Mutations in an antibody Fv modelled against a Spongiactinospora DUF503 protein

The target, a DUF503 domain-containing protein from Spongiactinospora or possibly one domain of it, had the sequence: MDDMTARDRAHLKALRSTFSDWRIEIVDGRWQAARRTPPTPRHQEQGVAAVLTCEGPLDLAAALTGQVARTAAARSPDIRLPCATACLEDPPPTAN

The starting antibody Fv had these heavy and light variable domains: VH: QVQLKQSGAELMKPGASVKISCKATGYTSTFQAIEWVKQRPGHGLEWIGEIFPIYRYPNYNEKFKGKATLTADTSSNTAYMQLSSLTSEDSAVYYCARPPEPRRSSSASDSKTFWGQGTSVTVSS VL: DIQLTQSPASLSASVGETVTITCRASGNVGNSLAWYQQKQGKSPQLLVYNANSLADGVPSRFSGSGSGTQYSLKINSLQPEDFGNYYCQHLRSEPLTFGGGTKLELK

Predicted complex (target, then binder):
Amino acid sequence: MDDMTARDRAHLKALRSTFSDWRIEIVDGRWQAARRTPPTPRHQEQGVAAVLTCEGPLDLAAALTGQVARTAAARSPDIRLPCATACLEDPPPTAN
Amino acid sequence: QVQLKQSGAELMKPGASVKISCKATGYTSTFQAIEWVKQRPGHGLEWIGEIFPIYRYPNYNEKFKGKATLTADTSSNTAYMQLSSLTSEDSAVYYCARPPEPRRSSSASDSKTFWGQGTSVTVSS
Amino acid sequence: DIQLTQSPASLSASVGETVTITCRASGNVGNSLAWYQQKQGKSPQLLVYNANSLADGVPSRFSGSGSGTQYSLKINSLQPEDFGNYYCQHLRSEPLTFGGGTKLELK
Repeated sequence: MDDMTARDRAHLKALRSTFSDWRIEIVDGRWQAARRTPPTPRHQEQGVAAVLTCEGPLDLAAALTGQVARTAAARSPDIRLPCATACLEDPPPTAN
Repeated sequence: QVQLKQSGAELMKPGASVKISCKATGYTSTFQAIEWVKQRPGHGLEWIGEIFPIYRYPNYNEKFKGKATLTADTSSNTAYMQLSSLTSEDSAVYYCARPPEPRRSSSASDSKTFWGQGTSVTVSS
Repeated sequence: DIQLTQSPASLSASVGETVTITCRASGNVGNSLAWYQQKQGKSPQLLVYNANSLADGVPSRFSGSGSGTQYSLKINSLQPEDFGNYYCQHLRSEPLTFGGGTKLELK
């Protein structure tokens, strides 16, 4: 897609600099972040995502901020953080 | 209602520095950029640069690198622009603005942009 | 740097006329072009973004068109409040340069 604005590129640069543990790209108009190091199985059980897919950069910034908090809470199993995000997380927990 | 309130007019001497503030009130998001624009009489509008307050990451027009320094203080919702080594060519009205942030895939949504009232800087000769 | 050339630099027109202001880019800016209105002594206000999308609250007599390197702002049935200066700005690549402006004077 060749219709990325300069502000989109500036958002990418800022996000990549701030959340360096993630690979951040725009794919087919969607903002994706993928962790460079896969989460541990324990972290996955506690809702730590490997990939985030968002409609825009503000949504992605908020989701990434939330992921930092979730990862920190996963190191302390007594802490449970609410999860609210406008982004899709890969792949959702298996429904029974 | 979002408002951007800029600091007042400045009368400065050549070689001095000046710092202009831009305070956001009302609903705001620190993830949105604050951009700065220069307007001299007869010269139209010039883009100086932008800063993302939450990241504190400035992007500059190369023409203004070394002249302008953009900073932000998220605790007070205030962005700043410092102009150094003032000359008469720096005499202008300076605006801050919060541009719209439309989603790429939802481009049908209207976007609002907010501009400060402008800060006049006059550098005496 | 991409430069924007606006024409005409000034334009006089009567209420009810239709006017067109053009903006030519020195390189392809795609749909990353905006139009602003600035009235005397006031801050600029966004009229059009993404080349042809009206900003919230802008009357439908305004329309933007164009792609690539050639863009136009059209004002149908000109009203007294449309008097002022008009600027295009590209958002393709830094610096986000503005056109030189068009002064619209009401006869």

The site examined included a helical stretch of the target from Ala6 to Thr18 and the preceding loop, Asp2 to Thr5. It also took in strand residue Trp31, loop residues Glu55 and Gly56, and a second helical stretch from Pro57 to Thr65. Charged side chains lay among alanines and other nonpolar residues across this surface.

All structures and outcomes were computed by a predictive model, and none was measured in an assay. Antibody residues are marked heavy or light and numbered sequentially along each chain, not by an antibody numbering scheme. Each candidate was made from, and compared with, the best design so far, called the parent sequence. The starting Fv could not be placed reliably on the target.

Candidate 1. Heavy F52E+Y57Q replaced two aromatic residues in CDR-H2 with an acid and an amide. Neither ring had assignable contacts, because the parent sequence lacked a settled position. The modelled interaction got weaker, and the pair was dropped. The mutant's placement was also uncertain, so no particular contact could explain the loss.

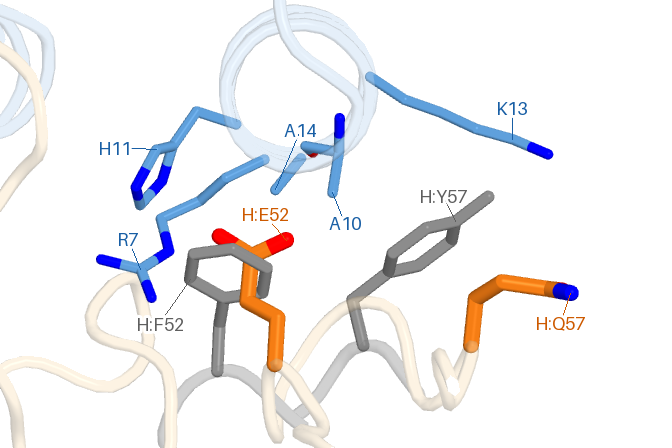
Heavy F52E+Y57Q is shown with the old side chains in gray, the new ones in orange, and target Arg7, Ala10, His11, Lys13 and Ala14 in blue. Dashes in these pictures mark polar contacts in a single prediction; the discussion ignores those that don't recur across predictions.

Candidate 2. Heavy Y55F + light S93V removed a hydroxyl group from each of CDR-H2 and CDR-L3, at positions with no known partners in the starting model. The calculation disfavored the combination, and the starting sequence was retained. No dependable binding geometry emerged, leaving it unclear whether either hydroxyl mattered.

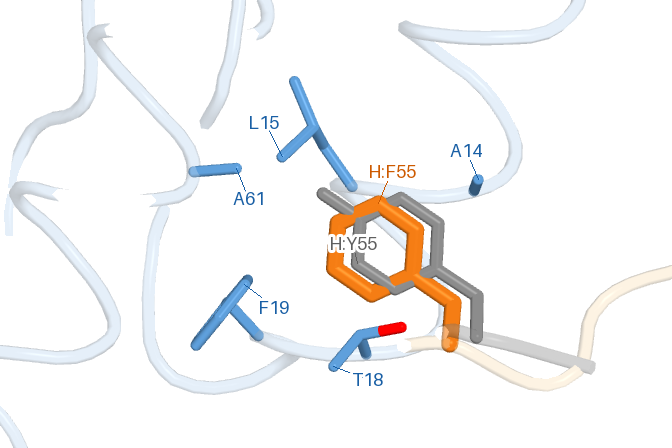
Heavy Y55F is shown with target Ala14, Leu15, Thr18, Phe19 and Ala61.

Candidate 3. Heavy F31L + light L96H exchanged a CDR-H1 ring for a branched aliphatic side chain and a CDR-L3 leucine for the more polar histidine. The original contacts were again undefined. These mutations were predicted to impair binding and were not kept. The complex remained too uncertain to support a structural explanation.

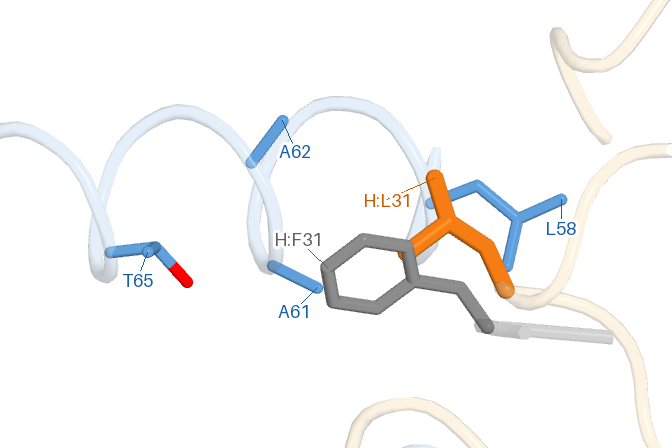
Heavy F31L is shown with target Leu58, Ala61, Ala62 and Thr65.

Candidate 4. Heavy R104G + light S32N removed a long, positive side chain from CDR-H3 and replaced a CDR-L1 hydroxyl with an amide. Neither old residue had an established partner. The modelled interaction became far stronger, and this candidate became the parent sequence. The Fv now adopted a defined position, with light Asn32 against target Thr5 and heavy Gly104 just grazing target Glu55 and Asp59. An arginine might have seemed well suited to those acids, but glycine may have given the loop the room or flexibility to settle beside them. The two mutations were not tested separately, so neither could be given the credit.

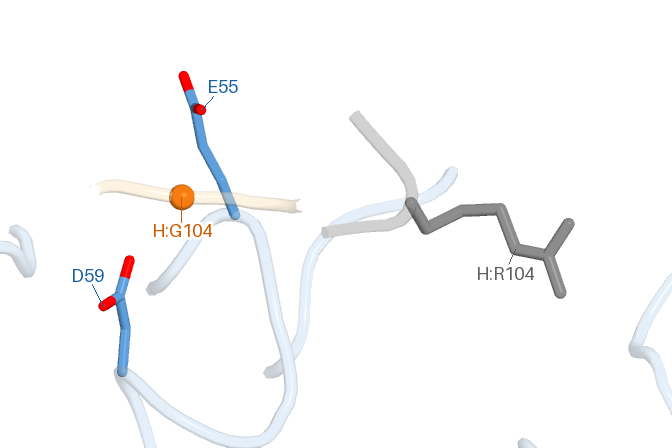
Heavy R104G is shown near target Glu55 and Asp59, with the earlier Fv superimposed on the new pose.

Candidate 5. Heavy A108P+T113S altered two CDR-H3 residues that had no persistent contact with the target. The calculation favored the pair, and both mutations were carried forward. Neither new residue engaged the target consistently, although light Leu91 gained packing against target Thr5. Proline restricts the backbone and serine is less bulky than threonine, so an indirect effect on loop shape was plausible. The contacts did not establish the cause.

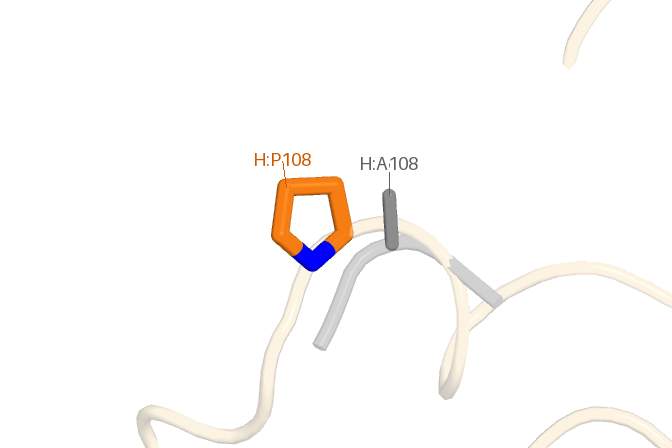
Heavy A108P is shown, with no target residue near enough to be drawn.

Candidate 6. Heavy E101I + light N32A made two interface positions nonpolar. Heavy Glu101 had rested against target Pro57 and Leu58, close to the like charge of target Asp8, while light Asn32 had touched target Thr5. Predicted binding was greatly impaired, and the parent sequence stood. Both new residues preserved the local packing, and heavy Phe31 gained contact with target Leu15, Thr18 and Phe19. However, heavy Tyr55 lost its packing against target His11 and Thr18, and heavy Tyr57 left target Ala14. Any benefit from removing the charge repulsion was apparently outweighed, perhaps by this displacement of CDR-H2. Either mutation could have been responsible.

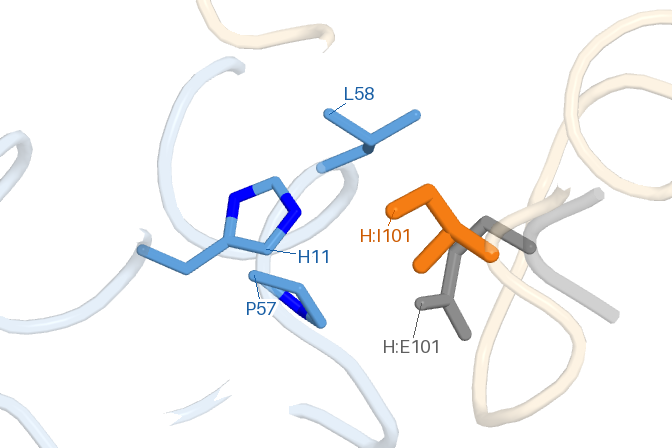
Heavy E101I is shown with target His11, Pro57 and Leu58.

Candidate 7. Light N31S shortened a polar CDR-L1 side chain that made no regular contact with the target. The modelled interaction was essentially unchanged, and the mutation was not adopted. Serine found no lasting partner either, which suggested that this side chain contributed little to the interface.

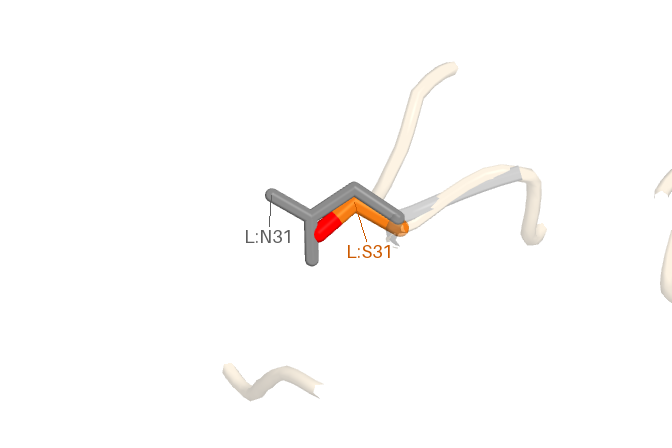
Light N31S is shown, with no target residue within drawing distance.

Candidate 8. Heavy F52M + light L91A changed two hydrophobic residues. Heavy Phe52 had lain against target Arg7, Ala10 and His11. Light Leu91 had packed against target Thr5 and shared a backbone hydrogen bond with target Ala6. This candidate was disfavored by the calculation and set aside. Heavy Met52 no longer reached target Arg7, and light Ala91 kept the backbone bond but lost target Thr5. Elsewhere, heavy Tyr55, heavy Tyr57 and light Arg92 lost contacts along the target's first helix, while heavy Phe31 and heavy Ser106 gained others. A flexible methionine and a small alanine probably covered the start of that helix less well, though their separate effects were unresolved.

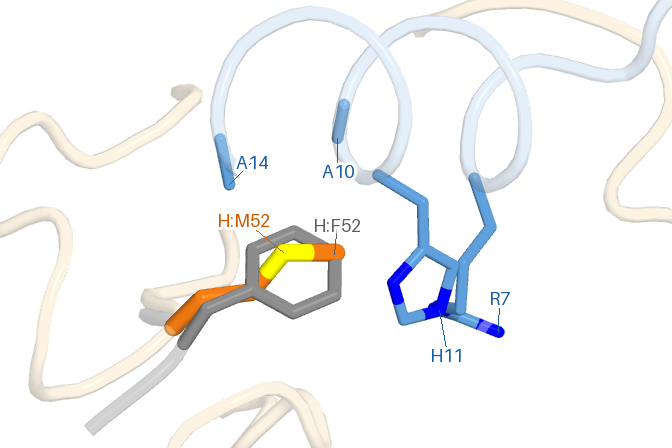
Heavy F52M is shown with target Arg7, Ala10, His11 and Ala14.

Candidate 9. Heavy S106G+D110G removed two CDR-H3 side chains. The serine had formed a hydrogen bond with target Asp59, and the aspartate had leaned on target Leu58. The modelled interaction got much weaker, so both original residues were retained. Heavy Gly106 only brushed target Asp59, and heavy Gly110 had no stable contact. Packing was also lost between heavy Tyr55 and target His11, and between light Leu91 and target Thr5. The glycines likely cost direct interactions and may also have made the loop too mobile.

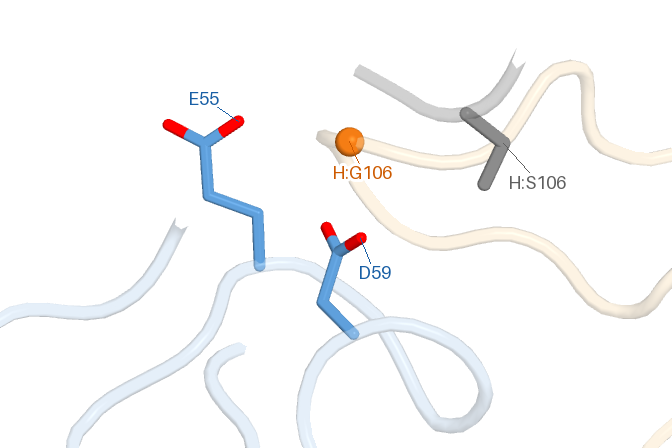
Heavy S106G is shown near target Glu55 and Asp59, with the earlier Fv overlaid on the new pose.

Candidate 10. Heavy A33N enlarged a CDR-H1 residue that had been in marginal contact with target Arg7. The mutation was predicted to impair binding and was discarded. Asparagine made no firmer contact than alanine had. Light Leu91 gained packing against target Arg7, but the salt bridge between that arginine and heavy Glu50 disappeared. The larger side chain may have crowded the space in which the two charges paired.

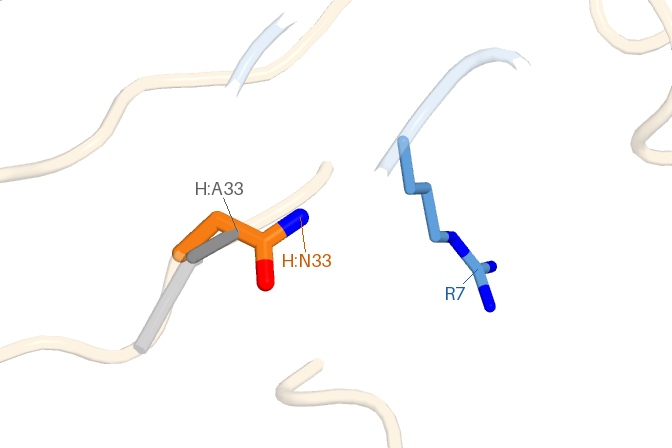
Heavy A33N is shown beside target Arg7.

Candidate 11. Light L91K introduced a positive charge in CDR-L3, where leucine had contacted target Thr5 and bonded through its backbone to target Ala6. A weaker modelled interaction resulted, and leucine was kept. The backbone bond survived, but the lysine lost the packing against target Thr5 and sat near the positive charge of target Arg7. Heavy Tyr55 also stopped packing against target His11. Repulsion probably contributed here, and the loss of the threonine contact with both alanine and lysine suggested that leucine's nonpolar bulk was useful.

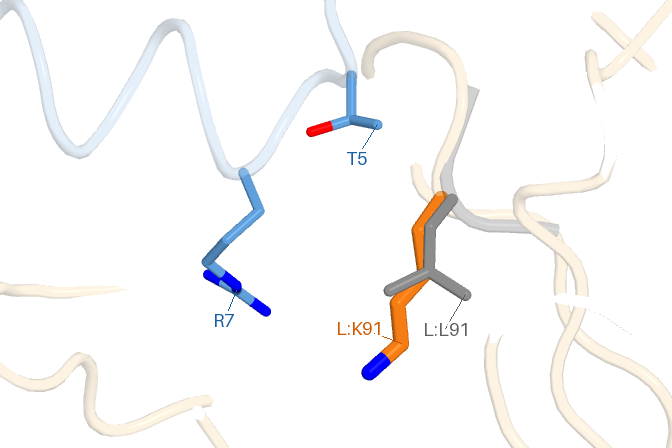
Light L91K is shown with target Thr5 and Arg7.

Candidate 12. Heavy R103A+G104S changed adjacent CDR-H3 residues. The arginine had formed a salt bridge with target Asp8, and the glycine had skimmed target Glu55 and Asp59. The calculation strongly disfavored the pair, which was not carried forward. Heavy Ala103 now touched target Glu55, and heavy Ser104 met target Leu58. New hydrogen bonds joined heavy Glu101 to target His11 and heavy Ser105 to target Asp59, but heavy Tyr55, Tyr57 and Glu101 each lost packing. Removal of the salt bridge was a likely cost, although replacing the glycine could also have reshaped the loop.

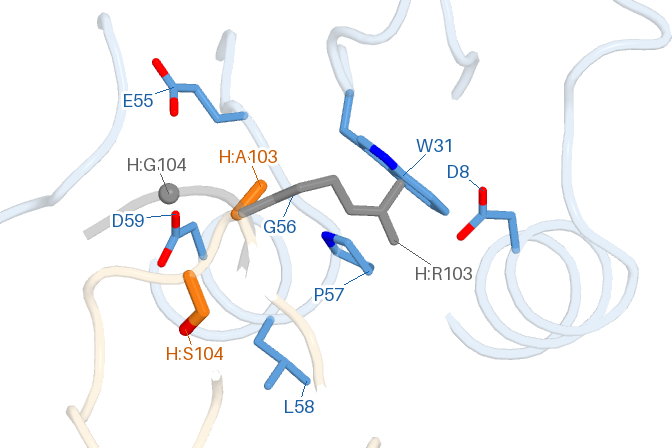
Heavy R103A+G104S is shown with target Asp8, Trp31 and the segment from Glu55 to Asp59.

Candidate 13. Light N32H placed an imidazole ring where asparagine had rested against target Thr5. Predicted binding stayed about the same, and the parent sequence was retained. Histidine preserved that contact, packed against target Asp3 and formed a hydrogen bond to its backbone. The position appeared to accept either polar side chain, and the added contacts brought no evident advantage.

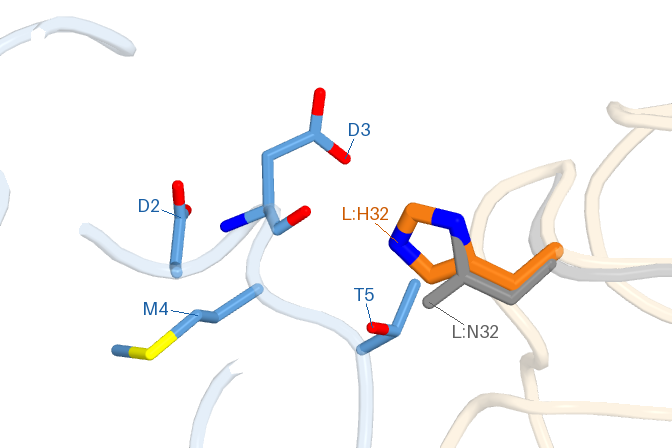
Light N32H is shown with target Asp2, Asp3, Met4 and Thr5.

Candidate 14. Light E94Y substituted an aromatic ring for a CDR-L3 glutamate that had only just reached target Ala6. The mutation was predicted to improve binding and entered the parent sequence. Tyrosine packed against target Ala6 and Ala10, about one helical turn apart. Heavy Glu50 also gained packing against target Arg7, while heavy Tyr55 lost contact with target Thr18. The small alanines probably offered a shallow nonpolar surface that suited a broad ring better than a carboxylate.

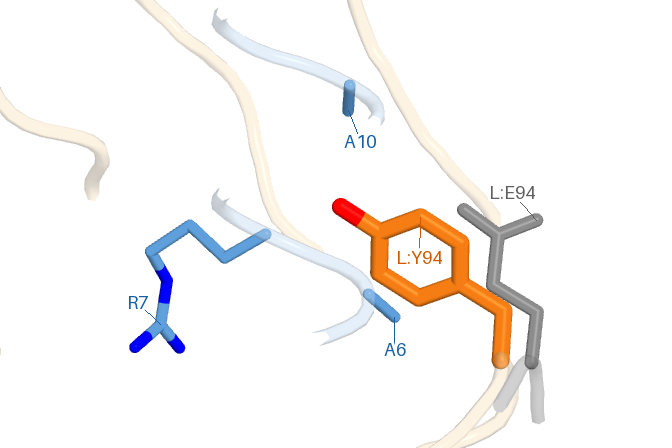
Light E94Y is shown with target Ala6, Arg7 and Ala10.

Candidate 15. Heavy G104Y+S106D added bulk and negative charge to CDR-H3. The glycine had lain at the edge of target Glu55 and Asp59, and the serine had hydrogen-bonded to the latter. The modelled interaction weakened sharply, and the pair was rejected. Heavy Tyr104 packed against target Gly56 and Pro57, while heavy Asp106 put a like charge beside target Asp59 in place of the hydrogen bond. Heavy Tyr55 lost its hydrogen bond to target His11, and heavy Phe31 and Glu50 lost packing against target Ala62 and Arg7, respectively. Charge repulsion, crowding by the ring, or both may have shifted the wider interface.

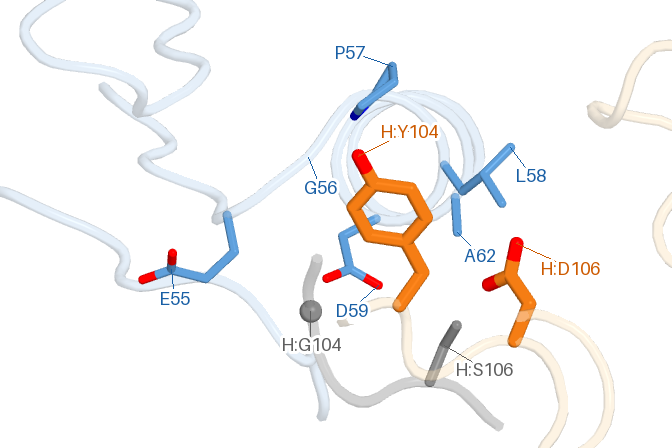
Heavy G104Y+S106D is shown with target Glu55, Gly56, Pro57, Leu58, Asp59 and Ala62.

The best design overall was candidate 14, which carried heavy R104G+A108P+T113S and light S32N+E94Y. Its predicted interaction was far stronger than that of the starting Fv, and its interface was modelled with confidence.

Its sequence was: VH: QVQLKQSGAELMKPGASVKISCKATGYTSTFQAIEWVKQRPGHGLEWIGEIFPIYRYPNYNEKFKGKATLTADTSSNTAYMQLSSLTSEDSAVYYCARPPEPRGSSSPSDSKSFWGQGTSVTVSS VL: DIQLTQSPASLSASVGETVTITCRASGNVGNNLAWYQQKQGKSPQLLVYNANSLADGVPSRFSGSGSGTQYSLKINSLQPEDFGNYYCQHLRSYPLTFGGGTKLELK

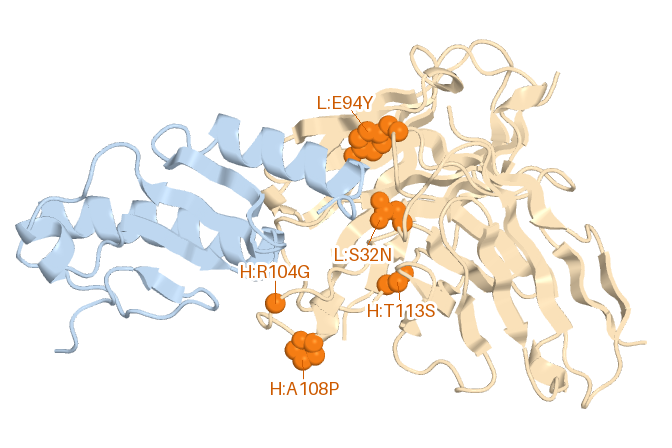
The whole final complex is shown with the target in pale blue, the Fv in pale orange, and the side chains that differ from the start as orange spheres.

Taken together, the predictions favored a binder that paired the charges on the target's first helix and covered the neighboring surface with aromatic rings. Heavy Glu35 and Glu50 formed salt bridges with target Arg7, and heavy Arg103 paired with target Asp8. Heavy Phe52, Tyr55 and Tyr57, together with light Tyr94, covered the face formed by target Ala6, Ala10, His11 and Ala14. Of these residues, only light Tyr94 had its benefit isolated by a single mutation.

Near the target's N-terminus, the models favored nonpolar leucine at light 91 against target Thr5, with either asparagine or histidine at light 32. The backbones of light Leu91 and Arg92 bonded to target Ala6, and light Arg92 formed a salt bridge with target Asp2. On the second helix, heavy Gln32, Glu101 and Asp110 gathered around target Leu58, heavy Phe31 covered target Ala61 and Ala62, and heavy Ser106 supplied a neutral hydrogen-bond partner for target Asp59. The preferred CDR-H3 had glycine at heavy 104, proline at heavy 108 and serine at heavy 113, possibly for loop shape, although all evidence for this loop came from paired mutations.

The calculations argued against a larger residue such as asparagine at heavy 33 and a positive charge at light 91, both close to target Arg7. Less directly, they disfavored a bulky residue at heavy 104, an acid facing target Asp59, and removal of the contacting side chains of CDR-H3. New contacts were seldom enough to improve predicted binding when they came at the expense of the salt bridges or aromatic packing on the first helix.